Fitting a minibinder to a DUF2493 domain

The surface this binder covers is a largely hydrophobic patch on a DUF2493 domain-containing protein, where strands lie between helices and charged residues dot the rim. The binder is a helical miniprotein of 74 residues. Every structure and binding outcome here is a prediction, with no experimental measurement behind it.

Target sequence: MRVLVCGGRHWSDKAPIRNVLNLIPKIEVLIEGEARGADRLAKKVAGKRKIPVKELSAKWDKHGKAAGPIRNRKMLDEGDPDIVLAFHRNLEKSKGTRDMLQKAVSEGVPAAVCRE

Starting binder: SLRDRIRRLFIAVVRIAERLEEEGFSPEEIERRAQAEMAKRFGEDDREYYEFLVKLIVRFDKDPLPELLEAEAQ

The predicted pose of the binder on its target:
């Protein structure tokens, strides 16, 4: 499975990320957007398990406020995920994570929110 | 495609879990009953995927977004 991870910039606990990723029978690649919090923690968890990581950074210098949404589009188009996992305690307060989930749903990509 | 298989399994798991929740089952019972229902509906090739998806939805995905629910209804 190609697994896209997104989530809160303040997500600080690797254990929920590790526990969810451990349920997946085979991870071909982990796709993440190099944001603070969930993205970088997921990359760290994947690295310890030697799961290949595809990094897609926002280009803030080039796109300004649009850099996040542009990166999120590329994560779907270039990442080609089978599932999206968002790690966020309070999703209604995150425009970036909601944008990622809305794009995933609009393209028919399964998406789940992990609040703990 | 694998994505299409995962999407079909995901939708089925969510619908089963919602119904079992409405019937008042505990999370442990929802997981057990959802696994059994998925095993009746899908073949051995799908087993590792729906076993994962049941655990994901029941244990971790407690407050799905309305947009996700709309996609699942399609």
């Amino acid at each position: 499975m190609r697994v896209l991870v997104c989530g809160g910039r303040h997500w600080s606990d690797k254990a929920p990320i590790r526990n969810v990723l451990n349920l997946i029978p085979k991870i071909e690649v982990l796709i993440e957007g190099e944001a603070r919090g969930a993205d970088r923690l997921a990359k760290k968890v994947a690295g310890k398990r030697k799961i290949p990581v595809k990094e897609l950074s926002a280009k803030w210098d080039k796109h300004g406020k649009a850099a996040g949404p542009i990166r999120n589009r590329k994560m779907l188009d270039e990442g080609d995920p089978d599932i999206v996992l968002a790690f966020h305690r309070n999703l209604e307060k995150s425009k970036g994570t909601r944008d990622m989930l809305q794009k995933a749903v609009s393209e028919g990509v399964p998406a789940a929110v992990c609040r703990e | 495609s694998l994505r299409d298989r995962i999407r079909r399994l995901f939708i089925a798991v969510v619908r089963i879990a919602e119904r079992l929740e409405e019937e008042g089952f505990s999370p442990e019972e929802i997981e057990r009953r959802a696994q059994a229902e998925m095993a009746k509906r899908f073949g051995e090739d799908d087993r590792e995927y729906y076993e994962f998806l049941v655990k994901l939805i029941v244990r971790f995905d407690k407050d799905p977004l309305p947009e996700l629910l709309e996609a699942e209804a399609q």

Each trial makes a few swaps in the binder and is compared with the parent sequence, meaning the best design up to that point.

Problem: With F52L/E67D, is predicted binding to the target tightened or loosened?

Solution: Greatly loosened, by the look of it. Binder F52, on helix 3, spans target M1, L23, I24, P25 and I83. The smaller leucine no longer reaches P25 or I83, and neighbouring binder Y49 and L56 lose contacts too. On helix 4, D67 sits a little more firmly against target V105. An underfilled hydrophobic patch is the likely problem, though the swaps are not tested separately. The parent sequence stays.

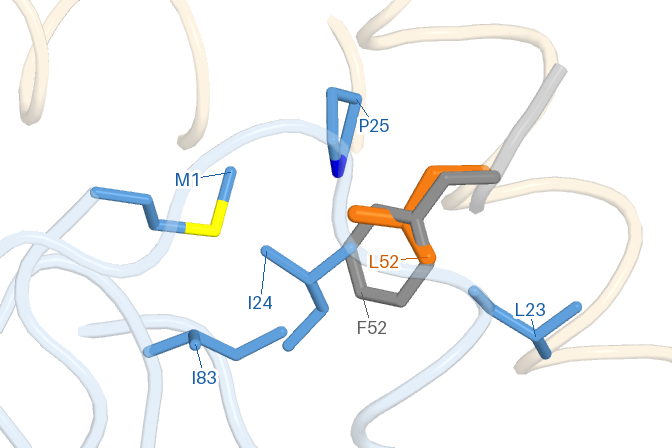
F52L beside target M1, L23, I24, P25 and I83, with the old side chain gray, the new one orange and target residues blue. Only one of the repeated predictions is pictured each time, with dashes for its possible hydrogen bonds; the text goes by what most predictions agree on, which may be fewer bonds.

Problem: Characterise the predicted binding outcome of I6V/R7K.

Solution: Essentially unchanged binding. On helix 1, valine still meets target M1. Lysine gives up the arginine's hydrogen bond to the backbone of target G108 but still rests against G108 and P110, which suggests that bond is dispensable. Neither swap is kept.

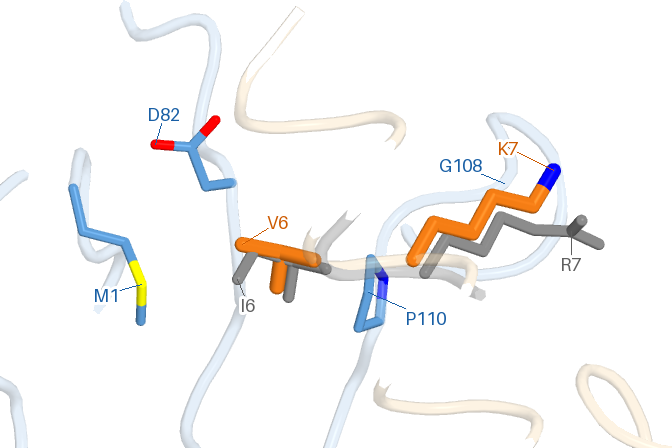
I6V and R7K with target M1, D82, G108 and P110.

Problem: Would dropping I6R/F60Y/L68R from the panel mean missing a better binder?

Solution: No, predicted binding declines, so it is dropped. Binder R6 trades hydrophobic contact with target M1 for a salt bridge to D82, while R68 on helix 4 loses hold of target V105. Y60 touches target V20 and L23 as the phenylalanine does. Putting charges where greasy side chains meet the target plausibly costs more than the salt bridge returns.

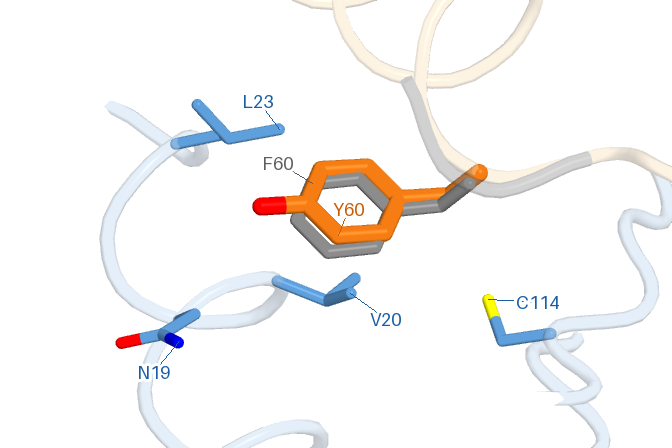
F60Y near target N19, V20, L23 and C114.

Problem: Is the L2F/R3Q/F52I variant expected to bind less or more avidly than the parent sequence?

Solution: Far less avidly, in the model. Binder I52 keeps only target I24 and P25, and F2 loses target M1. Q3 replaces the salt bridge to target D80 with hydrogen bonds to D80 and P81. The whole binder shifts, picking up target V113 while its E48 and Y49 leave target P25. A short, branched residue may fit position 52 poorly, but the other swaps could contribute. None is kept.

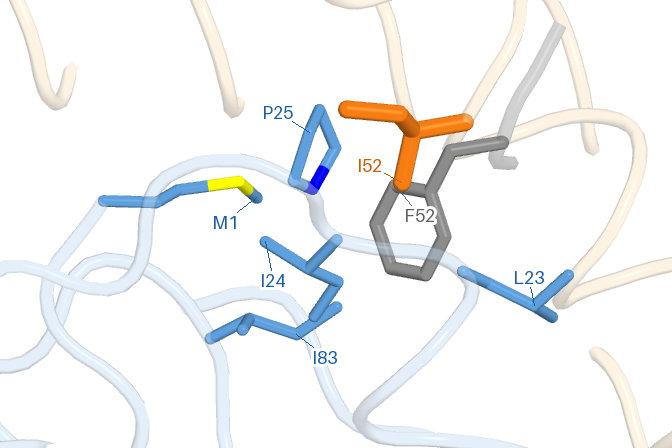
F52I among target M1, L23, I24, P25 and I83.

Problem: What is the expected affinity change for L2I/F52Q/A71S?

Solution: A large decrease, and the variant is set aside. The binder cannot be placed reliably on the target, so there are no new contacts to read. In the parent sequence, L2 meets target M1 and D82, and A71 has no lasting contact. Polar glutamine on the hydrophobic patch is the natural suspect, since every variant lacking F52 has fared badly, though always with other swaps.

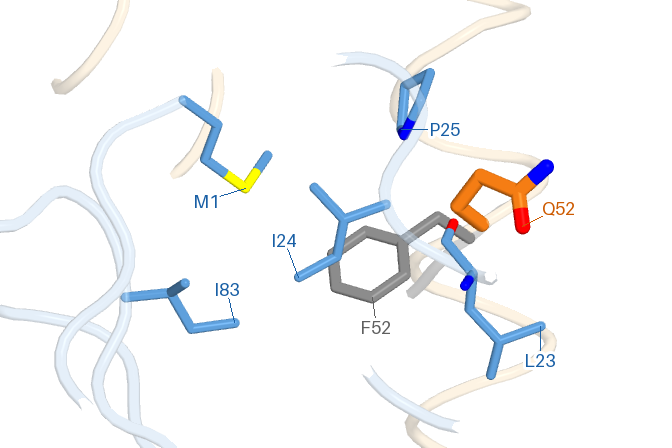
F52Q with target M1, L23, I24, P25 and I83.

Problem: Is L2M/L65N/E72L predicted to be the better binder here?

Solution: Yes, predicted better. Binder E72, on helix 4, has no stable partner, whereas leucine lies across the target's G108, V109 and P110. That nonpolar stretch of loop should suit leucine better than a carboxylate, making it the likeliest source of the gain. M2 preserves the contacts with target M1 and D82, and N65, in a binder loop, lets go of target L101. All three swaps enter the parent sequence.

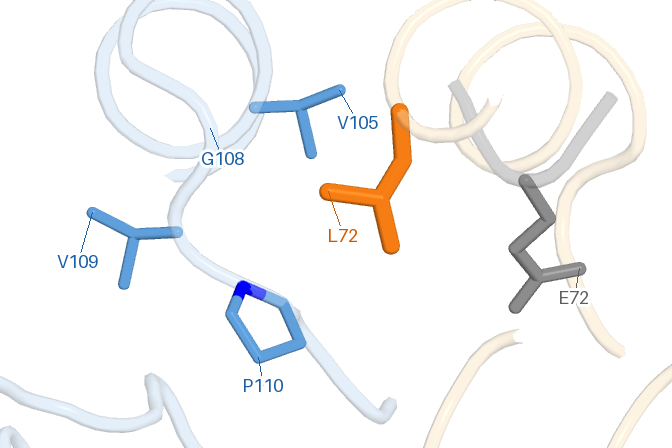
E72L by target V105, G108, V109 and P110, with the old binder laid onto the new pose.

Problem: Does F60H/K62R tighten or loosen modelled binding?

Solution: Seemingly neither. In this parent sequence, F60 at the end of helix 3 touches target N19, V20, L23 and C114. Histidine keeps V20 and C114, apparently enough here. Binder loop position 62 has no settled contact as lysine or arginine. The parent sequence stands.

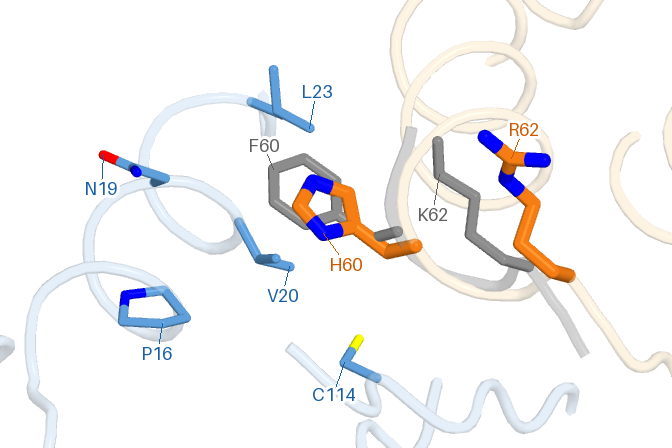
F60H and K62R, shown with target P16, N19, V20, L23 and C114.

Problem: How would you characterise the predicted outcome of E48P/K62R?

Solution: Binding is much as before. Proline on helix 3 touches target P25 just as glutamate does, so the charge at binder position 48 seems unimportant. Binder F52 slips off P25, and R62 only grazes target V113. Neither swap carries forward.

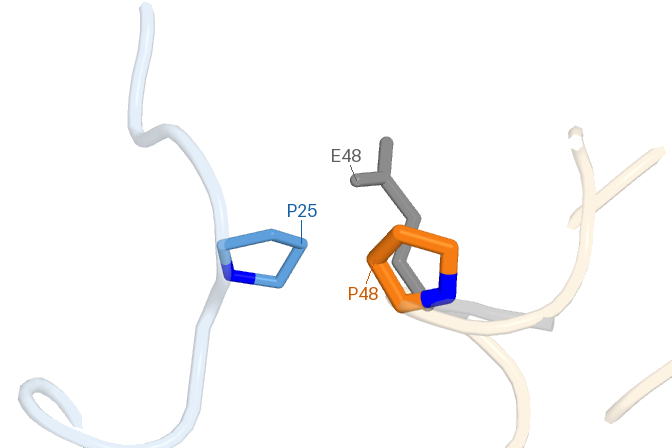
E48P next to target P25.

Problem: If I6L/A71E is left off the panel, is a better binder missed?

Solution: No, it is predicted to bind about the same. Binder A71 only brushes target V105, while glutamate rests on it and hydrogen-bonds to target Q102 and S106. L6 adds target D82 to its contact with M1. However, binder M2 loses target M1, and binder R3 moves from target D82 toward E107 and G108. Gains and losses may cancel, and the parent sequence stays.

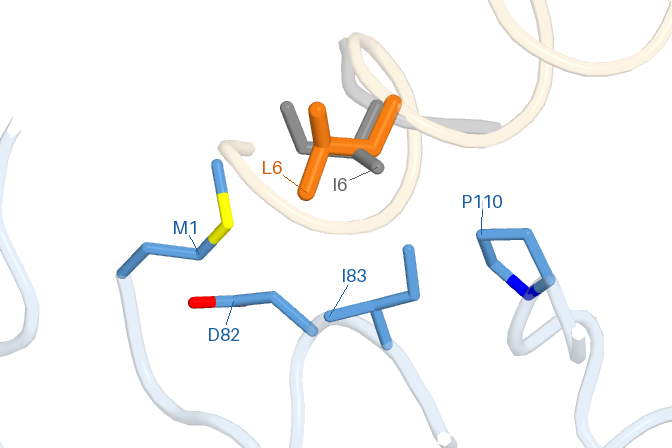
I6L with target M1, D82, I83 and P110.

Problem: Should we expect F10V/D63W to bind less or more avidly than the parent sequence?

Solution: Less avidly, by prediction. Binder F10, on helix 1, covers target P110 and A111, but valine reaches only P110. Tryptophan at loop position 63 forfeits the salt bridge to target R115 and finds no replacement. Binder F52 also loses target I83. Either swap could be responsible, and both are discarded.

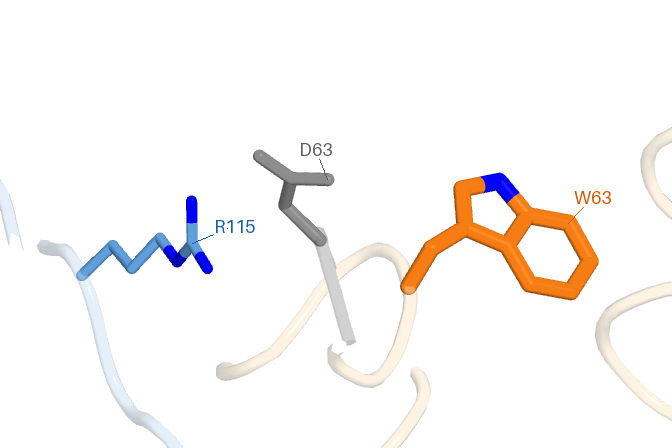
D63W and target R115.

Problem: What affinity change is expected from M2F/E48P/F60H?

Solution: None to speak of. Binder F2 holds target M1 and D82, P48 holds P25, and H60 again keeps V20 and C114 while losing N19 and L23. Binder R3 gives up its backbone hydrogen bond with target D82, and F52 its contact with P25, at little apparent cost. The parent sequence is unchanged.

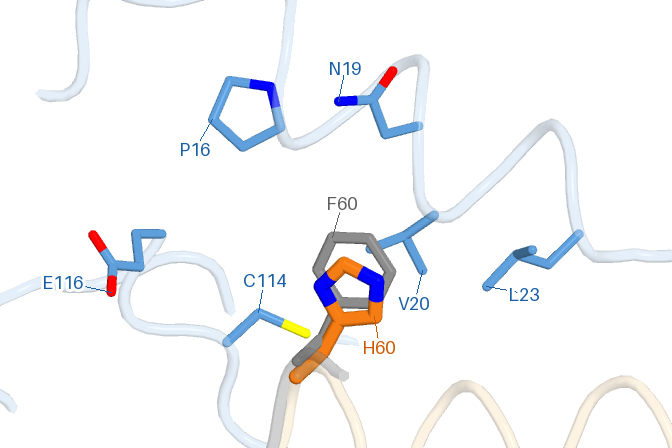
F60H amid target P16, N19, V20, L23, C114 and E116.

Problem: Does L56V/D61G/A71F come out as the better predicted binder?

Solution: No, predicted worse. Binder L56 reaches from helix 3 to target strand residues L85 and A112, whereas the shorter valine merely skims V20, L23 and A112. Glycine at loop position 61 loses the aspartate's contact with target A112 and may make the loop floppier. F71 spreads over target V105, S106 and G108, but that apparently cannot make up for thinner contact with the strands. All three are rejected.

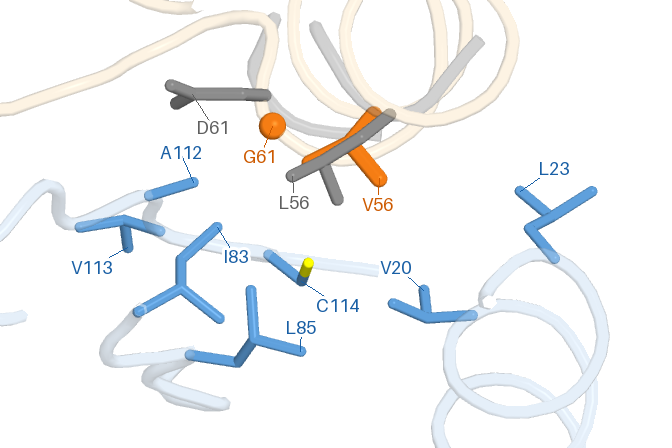
L56V and D61G with target V20, L23, I83, L85, A112, V113 and C114.

Problem: With K55Q/A71R, is binding tightened or loosened in the model?

Solution: Neither, by the look of it. Glutamine on helix 3 leans on target L23 as lysine does, suggesting that the side chain's carbons matter more than its charge. Binder R71 lies against target V105 without the hydrogen bonds that glutamate makes there. The parent sequence remains.

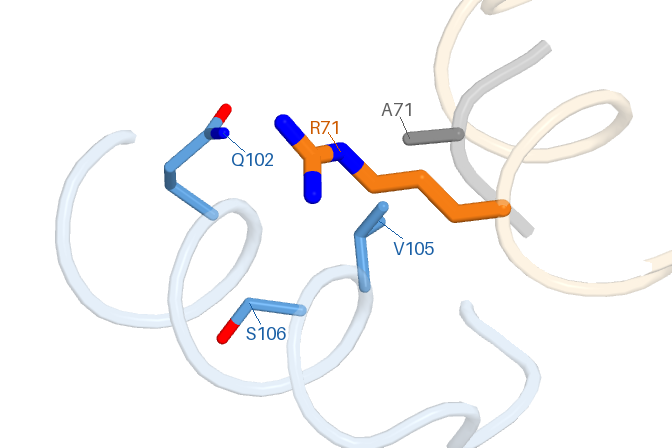
A71R facing target Q102, V105 and S106.

Problem: Characterise the computed binding outcome of F60Y/A71E.

Solution: Improved binding, and both swaps join the parent sequence. Binder E71 again hydrogen-bonds to target Q102 and S106 while resting on V105, a good match for a helix face that mixes polar and nonpolar groups. Y60 retains target V20, L23 and C114 but not N19. The new hydrogen bonds are an appealing explanation, yet each swap has appeared before, with other partners, without a gain, so neither earns sole credit.

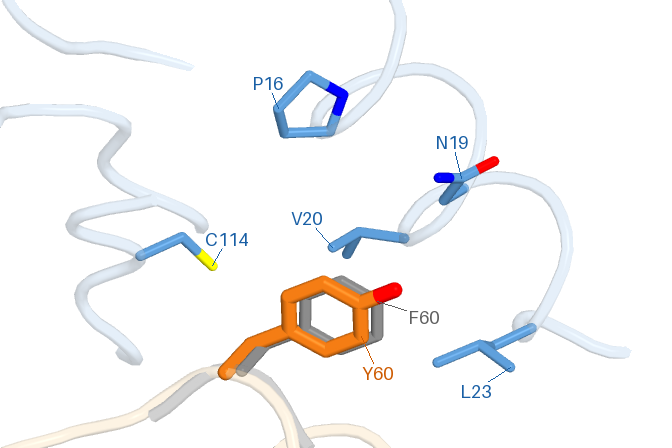
F60Y with target P16, N19, V20, L23 and C114.

Problem: Would cutting Y60H/K62R from the panel lose us a better binder?

Solution: No, predicted binding falls, so it goes. Binder H60 keeps target V20 and C114 but loses L23, and R62 only brushes target A111. Binder D61 changes how it hydrogen-bonds to target V113. Since the same pair is neutral when histidine replaces phenylalanine, tyrosine may offer something extra, although the contacts do not show what.

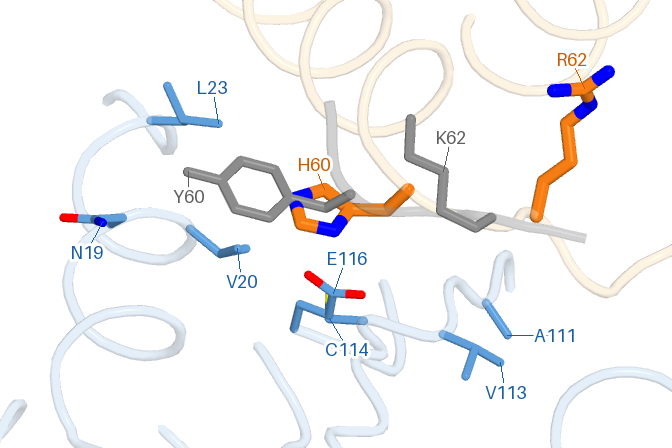
Y60H and K62R with target N19, V20, L23, A111, V113, C114 and E116.

Problem: Is F10Q/K62R predicted to bind less or more avidly than the parent sequence?

Solution: Less avidly, so neither swap is kept. Binder Q10 exchanges the ring's contact with target P110 and A111 for a hydrogen bond to the A111 backbone. Across the interface, binder E71 loses its bonds to target Q102 and S106. Position 62 grazes target V113 either way, so losing the aromatic ring is the likelier cause, in keeping with the F10V variant.

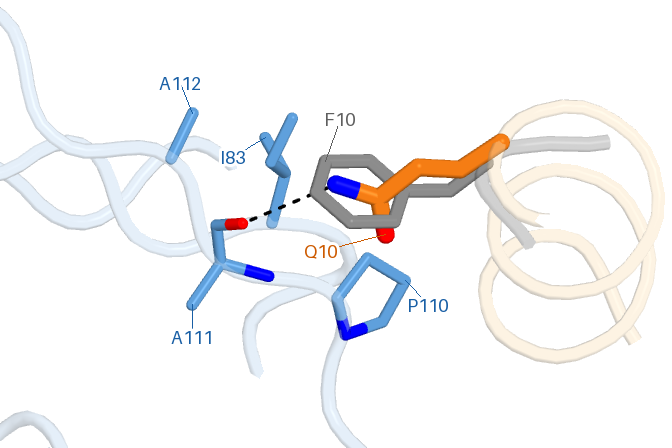
F10Q beside target I83, P110, A111 and A112.

The best design overall carries L2M/F60Y/L65N/A71E/E72L. It is predicted to bind far better than the starting binder, with a confidently modelled interface.

Final binder: SMRDRIRRLFIAVVRIAERLEEEGFSPEEIERRAQAEMAKRFGEDDREYYEFLVKLIVRYDKDPNPELLEELAQ

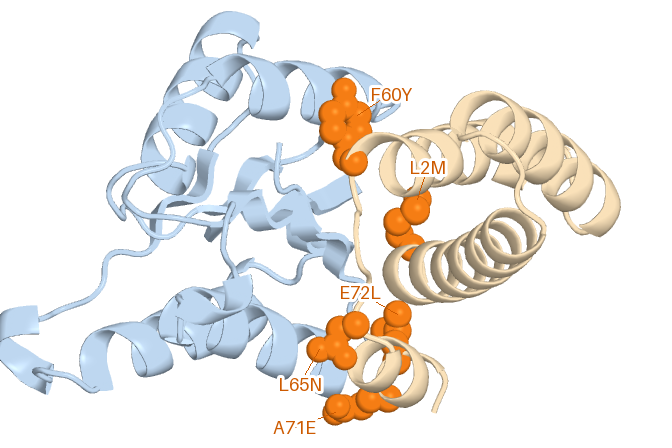
The whole final complex, target pale blue and binder pale orange, with side chains that differ from the start as orange spheres.

The predictions favor a binder that covers this target's hydrophobic surface with large nonpolar side chains. Binder F52 appears central, spanning target M1, L23, I24, P25 and I83. It is supported by F10 over target P110 and A111, L56 over L85 and A112, and an aromatic residue at 60, preferably tyrosine, against V20, L23 and C114. On helix 4, the favored set is L68 against target V105, L72 along the loop from G108 to P110, and E71 bonding to Q102 and S106. At the rim, binder R3 pairs with target D80, and D61 bonds to the V113 backbone.

Binder positions 2 and 6 accept several hydrophobic residues near target M1, and positions 7, 48, 55 and 62 tolerate the alternatives tried. Because swaps always come in groups, the warnings are inferences: avoid smaller or polar residues at 10 and 52, a shorter one at 56, and arginine at 6 or 68. On this surface, a new hydrogen bond or salt bridge seems a poor trade for lost hydrophobic contact.